Target, bacterial 50S ribosomal protein L11 methyltransferase: MTEPRAFVREHTRLSPVPLVPEILLHQAEEAIALWERTEVSSPGRQAPPFWGFAWAGGQALARYVLDNPALVSGRGVLDLAAGSGLVAIAAAKAGAAPVTAVDIDPLSLAAVAANASANAVAVTAVERDILDDPPDTEVLLTGGAVLAGDVFYSREMARRVMSYLRRAAAGGAKVLVGDPGRAYLPRSGLREVATYDVPVVATLEDAAVKHTTVWQVPAE

Starting design, a 68-residue minibinder: MRKFVIIKINTEGMDAEEVDEAAIEAAKELVGKELYEEYANDPDYEVVVDFYDLGGDLYIFTTIDKRR

Computed backbone of the complex, before any changes:
């Protein structure tokens, strides 16, 4: 119904990301309200509007990439289940090329495009479920990276994502994930590379932080 | 029939099985235990509970679908 770019613009405001203030994102104020608006706009059940917020795992991963640009500089990067594109934008700012953001939600693709434009970086947004595909060829050919923030939000998603990530690592890609300790995050087979106290935007009374880890998926 | 109702539950410190159990219990409270049981035991219907762990907040949908 509503054109996706217009929907993103109408329901968000451009603001700095708390842990990564170098990056501006079109962000919404409240998840339930945004979700209800997507339900009105489309028939059928709608996924959570992940694209409208800077989740803790993505913030930590973006911070790590910006602070460690040698990880991605001059190399191809895939941002898997990109949501807002925060991690893709961080990779582009760190010198990655090409940068591809993949998501199945067309609103996520619109958000990636708007956010990349707001940050003056080039990111290719692709609407596709790639989790059963072979690992990304461009990443492998350039010795690049697969990045995934906040992807462990359900048991099935966690299973599918880890299968893809392990195959990418086995093929030679640098594979990093960011997550604040979700229940479905694998408890073994990951190597911790950084931790961050990610600020949560709070009301006047309290500030809160989420203790968030960046993990590497090791090569076999 | 789809019922879109969102509950936030603090999942800090829970393992995967605890999150699964908390989601089911919340869905029962949300729907009403009598109504949940009525539809769960009706061969013409299926009660589906979907949920997402958004990093310490569990968002829960409950749908009641008529079987074919």
């Amino acid at each position: 119904m509503t054109e996706p770019r217009a929907f993103v613009r109408e329901h968000t405001r451009l603001s700095p990301v708390p842990l990564v203030p170098e990056i501006l994102l079109h962000q919404a104020e409240e998840a339930i309200a945004l979700w209800e608006r997507t339900e009105v706009s489309s028939p059928g059940r709608q996924a959570p509007p992940f694209w409208g917020f800077a989740w803790a795992g993505g913030q930590a991963l973006a911070r790590y990439v910006l602070d460690n640009p040698a990880l991605v500089s001059g190399r191809g990067v895939l941002d898997l289940a990109a949501g807002s594109g925060l991690v893709a934008i961080a990779a582009a700012k760190a010198g990655a090329a090409p940068v591809t953001a993949v998501d199945i939600d067309p609103l996520s693709l619109a958000a990636v495009a708007a956010n990349a434009s707001a940050n003056a970086v080039a990111v290719t947004a692709v609407e596709r479920d790639i989790l059963d595909d072979p690992p990304d060829t461009e990443v492998l050919l350039t010795g690049g990276a697969v990045l995934a923030g906040d992807v462990f939000y359900s048991r099935e998603m966690a299973r599918r994502v880890m299968s893809y990530l392990r195959r990418a690592a086995a093929g030679g890609a640098k594979v990093l994930v960011g997550d604040p300790g979700r229940a479905y995050l694998p408890r073994s087979g990951l190597r911790e590379v950084a931790t961050y106290d990610v600020p949560v935007v709070a009301t006047l009374e309290d500030a809160a932080v989420k203790h968030t880890t960046v993990w590497q998926v090791p090569a076999e | 029939m789809r019922k879109f109702v969102i509950i936030k539950i603090n999942t800090e410190g829970m393992d995967a099985e605890e999150v699964d159990e908390a989601a089911i219990e919340a869905a029962k409270e949300l729907v009403g235990k009598e109504l949940y049981e009525e539809y769960a035991n009706d061969p013409d219907y299926e009660v589906v509970v979907d949920f997402y762990d958004l990093g310490g907040d569990l968002y829960i949908f409950t749908t009641i679908d008529k079987r074919r």

The site combined a hydrophobic patch (target I32, W35, P48, F50 and W55) with loops bearing Y153, Y184 and the basic residues R45, R155, R182 and K210. In the starting design, the binder's sheet covered the patch, its second strand made a backbone hydrogen bond with target Y153, and its first helix lay against target R155 and Y184. All structures and outcomes here were computed, and no binding was measured.

The predicted effect of F51→W on binding was positive. In the binder's second strand, phenylalanine had only grazed target Y153, S154 and Y184, whereas tryptophan hydrogen-bonded to Y184. The indole NH, a donor that phenylalanine lacks, probably explained the gain. Salt bridges also appeared from binder K8 to target E205 and from binder D65 to target R45. This variant became the running best.

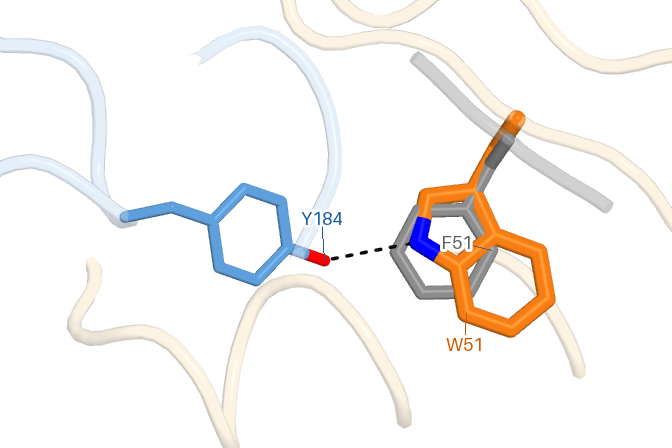
F51→W beside target Y184, with the old side chain in gray, the new one in orange and the target in blue. These views use one predicted model apiece and draw its polar contacts as dashes; the discussion ignores those that don't recur across predictions.

For W51→F/D53→Y, the predicted call was reduced binding. Restoring phenylalanine removed the hydrogen bond to target Y184. Further along the strand, Y53 kept the backbone pairing with target Y153 but lost the hydrogen bonds that D53 had made with target R182 and A183. Either edit could have been responsible, and neither was kept.

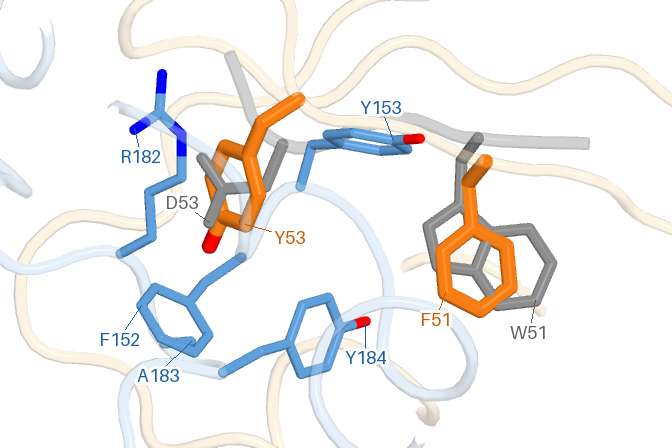
W51→F/D53→Y with target F152, Y153, R182, A183 and Y184.

W51→R hurt modelled binding to the target. Arginine only brushed target Y153, S154 and Y184, and the bond to Y184 disappeared. Since arginine also carries donors, the position seemed to need one held in place, as on tryptophan's rigid ring. W51 stayed.

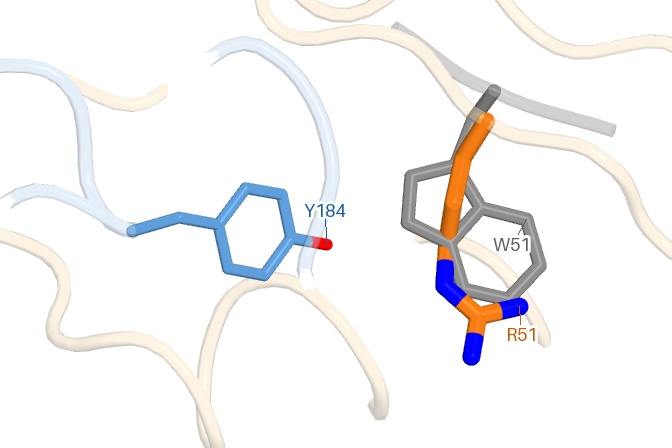
W51→R next to target Y184.

Binding after I7→G/E17→D was predicted to be far stronger. In the first helix, E17 had scarcely met target R155, while the shorter aspartate formed a salt bridge with it. In the first strand, I7 had made no lasting contact, and glycine only skimmed target I32. Binder F4 also settled against target E36, E39 and V40, although the salt bridges from binder K8 and D65 were lost. Better charge placement and a shift in how the sheet sat were both plausible causes, so neither edit could take sole credit. Both joined W51 in the running best.

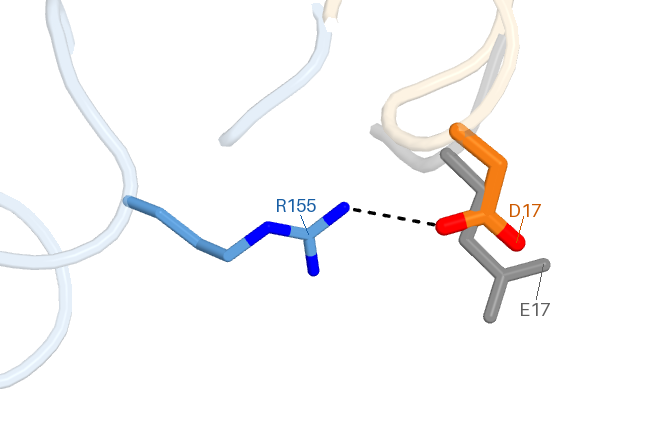
E17→D and target R155.

For the F4→V variant, the computed strength of binding shrank. Phenylalanine in the first strand had rested on target helix residues E36, E39 and V40, but valine hardly reached E39. A large ring was probably needed to span V40 and the nonpolar stems of the glutamates. Binder V48, F61 and T63 also lost contacts with target R45, and F4 was retained.

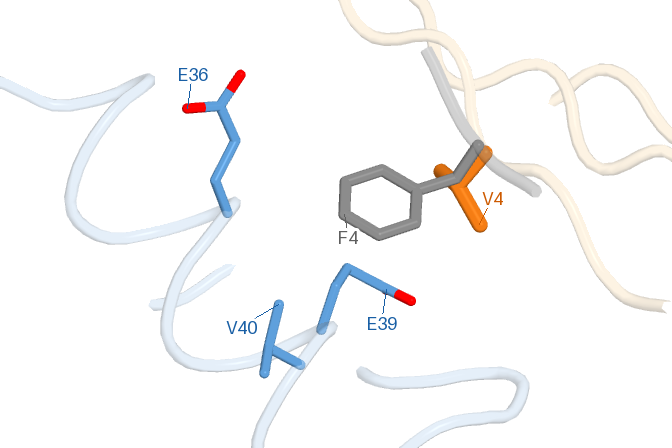
F4→V with target E36, E39 and V40.

V19→S had a negative effect on predicted binding. Valine in the first helix had packed against target A183 and Y184, while serine made only glancing contact. A small polar side chain was likely a poor partner for a methyl group and an aromatic ring. The edit was dropped.

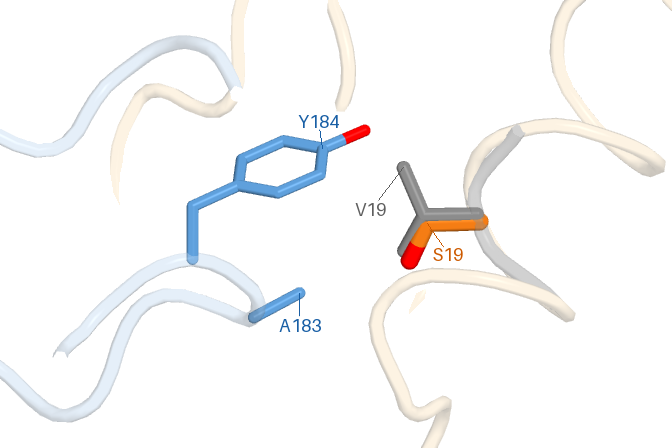
V19→S beside target A183 and Y184.

The prediction for D50→P/G56→P was greatly reduced binding. Proline at binder position 50 gave up the second strand's salt bridge to target R45. In the following loop, P56 leaned on target K210 where glycine had made no steady contact, but binder G55 lost its backbone hydrogen bond to that lysine. Hydrogen bonds from binder F61 and T63 to target R45 went too. Proline restricts the backbone and lacks an amide NH, so it may have disturbed the strand, the loop or both. The running best stood.

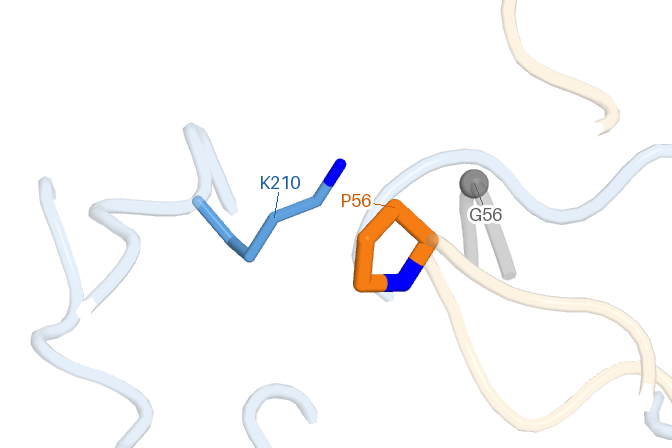
G56→P next to target K210.

A16→Y hurt binding in the model. Alanine in the first helix had sat against target Y184. Tyrosine kept that contact and added packing and a hydrogen bond with target R155, but binder V19 came off target Y184 and binder F61 lost its bond to target R45. The bulky ring may have displaced its neighbours at a cost greater than its own contribution. A16 was kept.

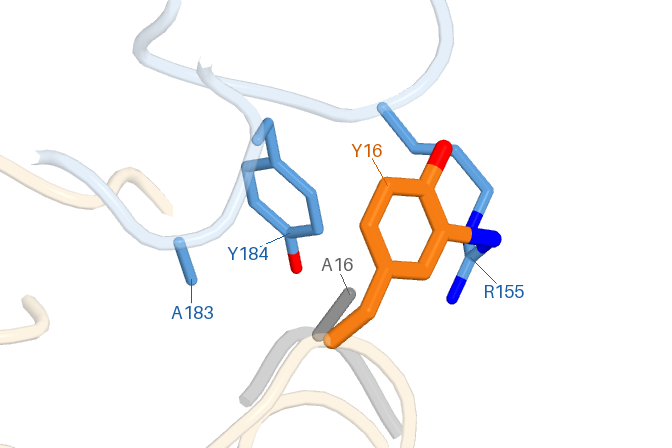
A16→Y with target R155, A183 and Y184.

Binding after I6→W/L54→W was expected to be far weaker. In the first strand, I6 had contacted target I32, W35 and E36, while tryptophan held only I32. In the loop, W54 kept leucine's contacts with target F50 and W55 and added A31. Binder F4, K8 and V19 all lost some packing, suggesting that one or both large rings crowded the interface. Neither was carried forward.

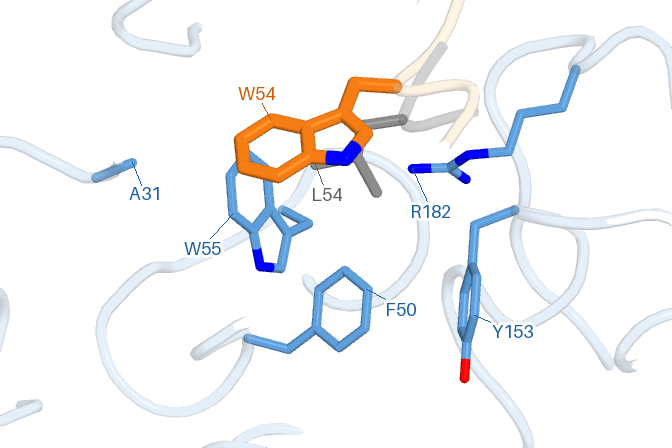
L54→W among target A31, F50, W55, Y153 and R182.

For the D20→Y variant, predicted binding strength fell sharply. Aspartate had tied the first helix to the target through a salt bridge with R155 and a hydrogen bond with Y184. Tyrosine found no stable contact, and binder V19 slipped off target A183 and Y184. The compact carboxylate therefore appeared to anchor this part of the helix, and it stayed.

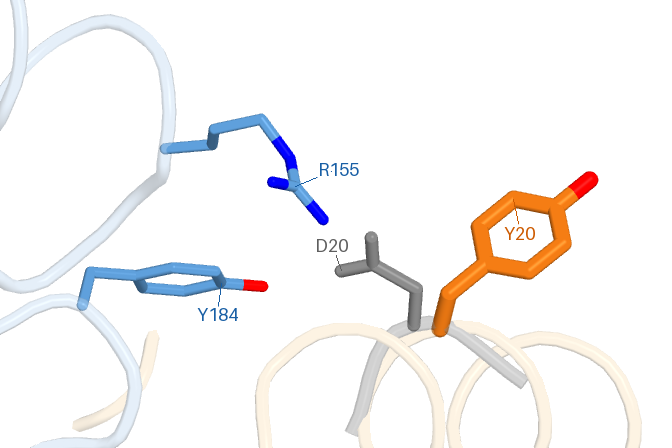
D20→Y beside target R155 and Y184.

The computed effect of G7→Y/D20→W on binding was strongly negative. The binder could not be placed reliably, so there were no new contacts to interpret. Removing D20's links to target R155 and Y184 was a likely cause, given the previous variant, but tyrosine in the first strand may have contributed. Both edits were discarded.

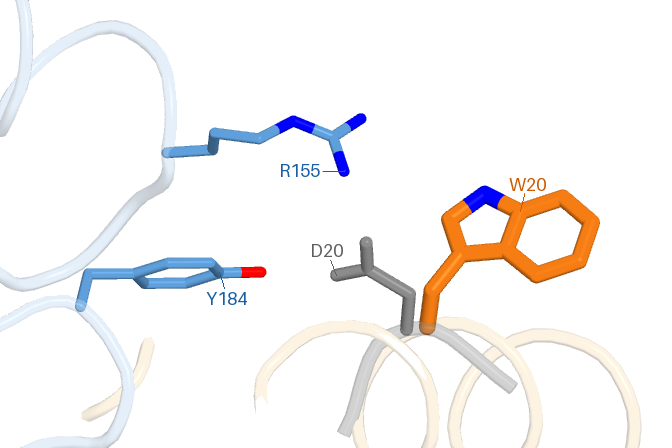
D20→W with target R155 and Y184.

For A16→L/D20→S, the predicted call was reduced binding. Leucine extended alanine's contact with target Y184 to A183, but serine only brushed target R155 and replaced neither of aspartate's bonds. On the same helix, binder D17 lost its salt bridge and V19 lost its packing. This fitted a need for aspartate at position 20, although leucine's share could not be separated. The running best was unchanged.

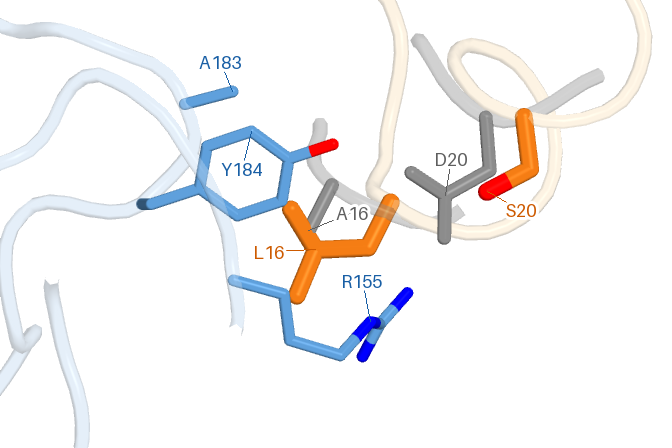
A16→L/D20→S near target R155, A183 and Y184.

Y52→F/Y59→E badly hurt modelled binding. These tyrosines, in the second and third strands, had both rested on target W35. F52 kept target P48 and Y153 but exchanged W35 for F50. E59 only grazed target I32, where tyrosine had covered A31, I32 and W35, and binder I6 also lost target W35. Placing a charge by this hydrophobic patch seemed the likelier problem, though neither edit was tested alone. Both tyrosines remained.

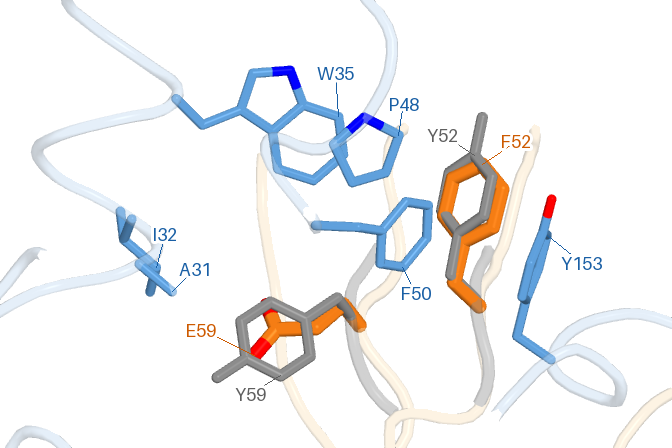
Y52→F/Y59→E with target A31, I32, W35, P48, F50 and Y153.

Binding after D50→S/L54→P was predicted to be weaker. Serine in the second strand lost the salt bridge to target R45. Proline in the loop preserved leucine's packing on target F50 and W55 and added a backbone hydrogen bond to R182, while binder V19 and V48 lost their packing. The missing charge may have mattered, but so may the stiffer loop. Neither edit was adopted.

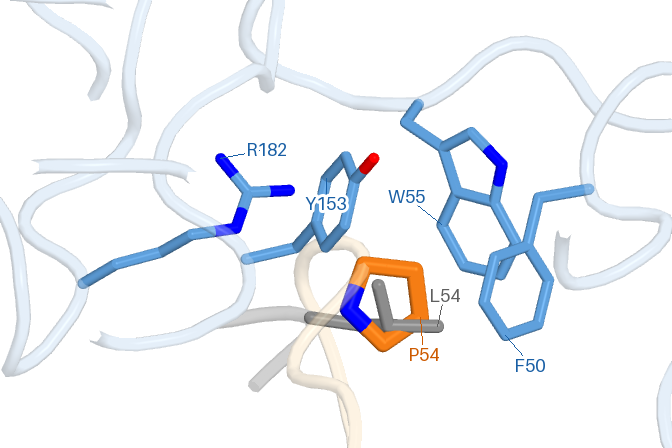
L54→P among target F50, W55, Y153 and R182.

For the V49→Q variant, the expected strength of binding shrank. Valine in the second strand had only skimmed target R45, and glutamine made no steady contact, so direct contacts did not explain the result. Binder K8, V19 and F61 lost interactions elsewhere, perhaps because the β-branched valine had supported the sheet. V49 was kept.

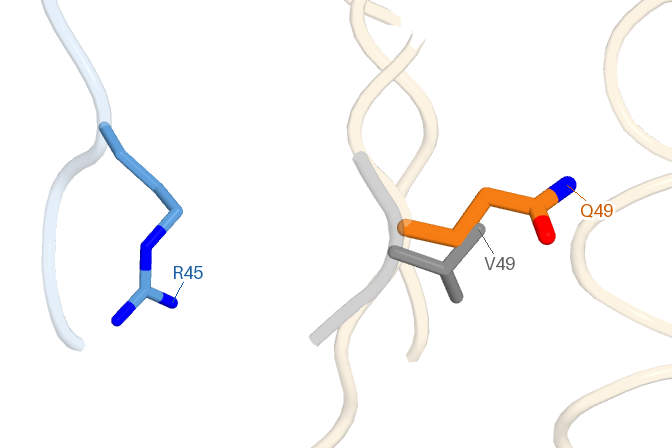
V49→Q near target R45.

The best design overall was I7→G/E17→D/F51→W, with a confidently modelled interface and far stronger predicted binding than the start: MRKFVIGKINTEGMDADEVDEAAIEAAKELVGKELYEEYANDPDYEVVVDWYDLGGDLYIFTTIDKRR

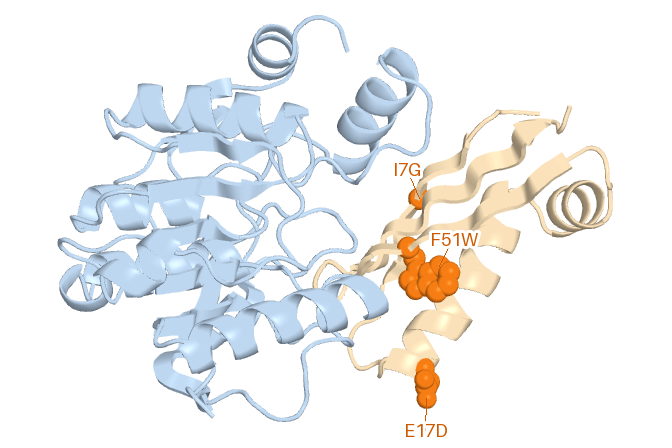
The final complex, with the target in pale blue, the binder in pale orange and the side chains that differ from the start as orange spheres.

On the binder's first helix, the predictions favored aspartates at 17 and 20 facing target R155, with the firmest evidence for D20, since D17 was only introduced alongside G7. They also favored a small A16 and a nonpolar V19 against target Y184. In the second strand, the preferred residues were W51 bonding to target Y184, D53 bonding to target Y153, R182 and A183, and D50 opposite target R45, with valine at 49. An aromatic F4 suited the target helix around E39, while binder I6, Y52, Y59 and F61 covered target W35 and binder L54 met target F50 and W55. The predictions argued against replacing D20, shrinking F4, making V19 polar or adding bulk at 16. On the weaker evidence of paired edits, they also disfavored prolines in the second strand and following loop, tryptophans at 6 and 54, and a negative charge at 59.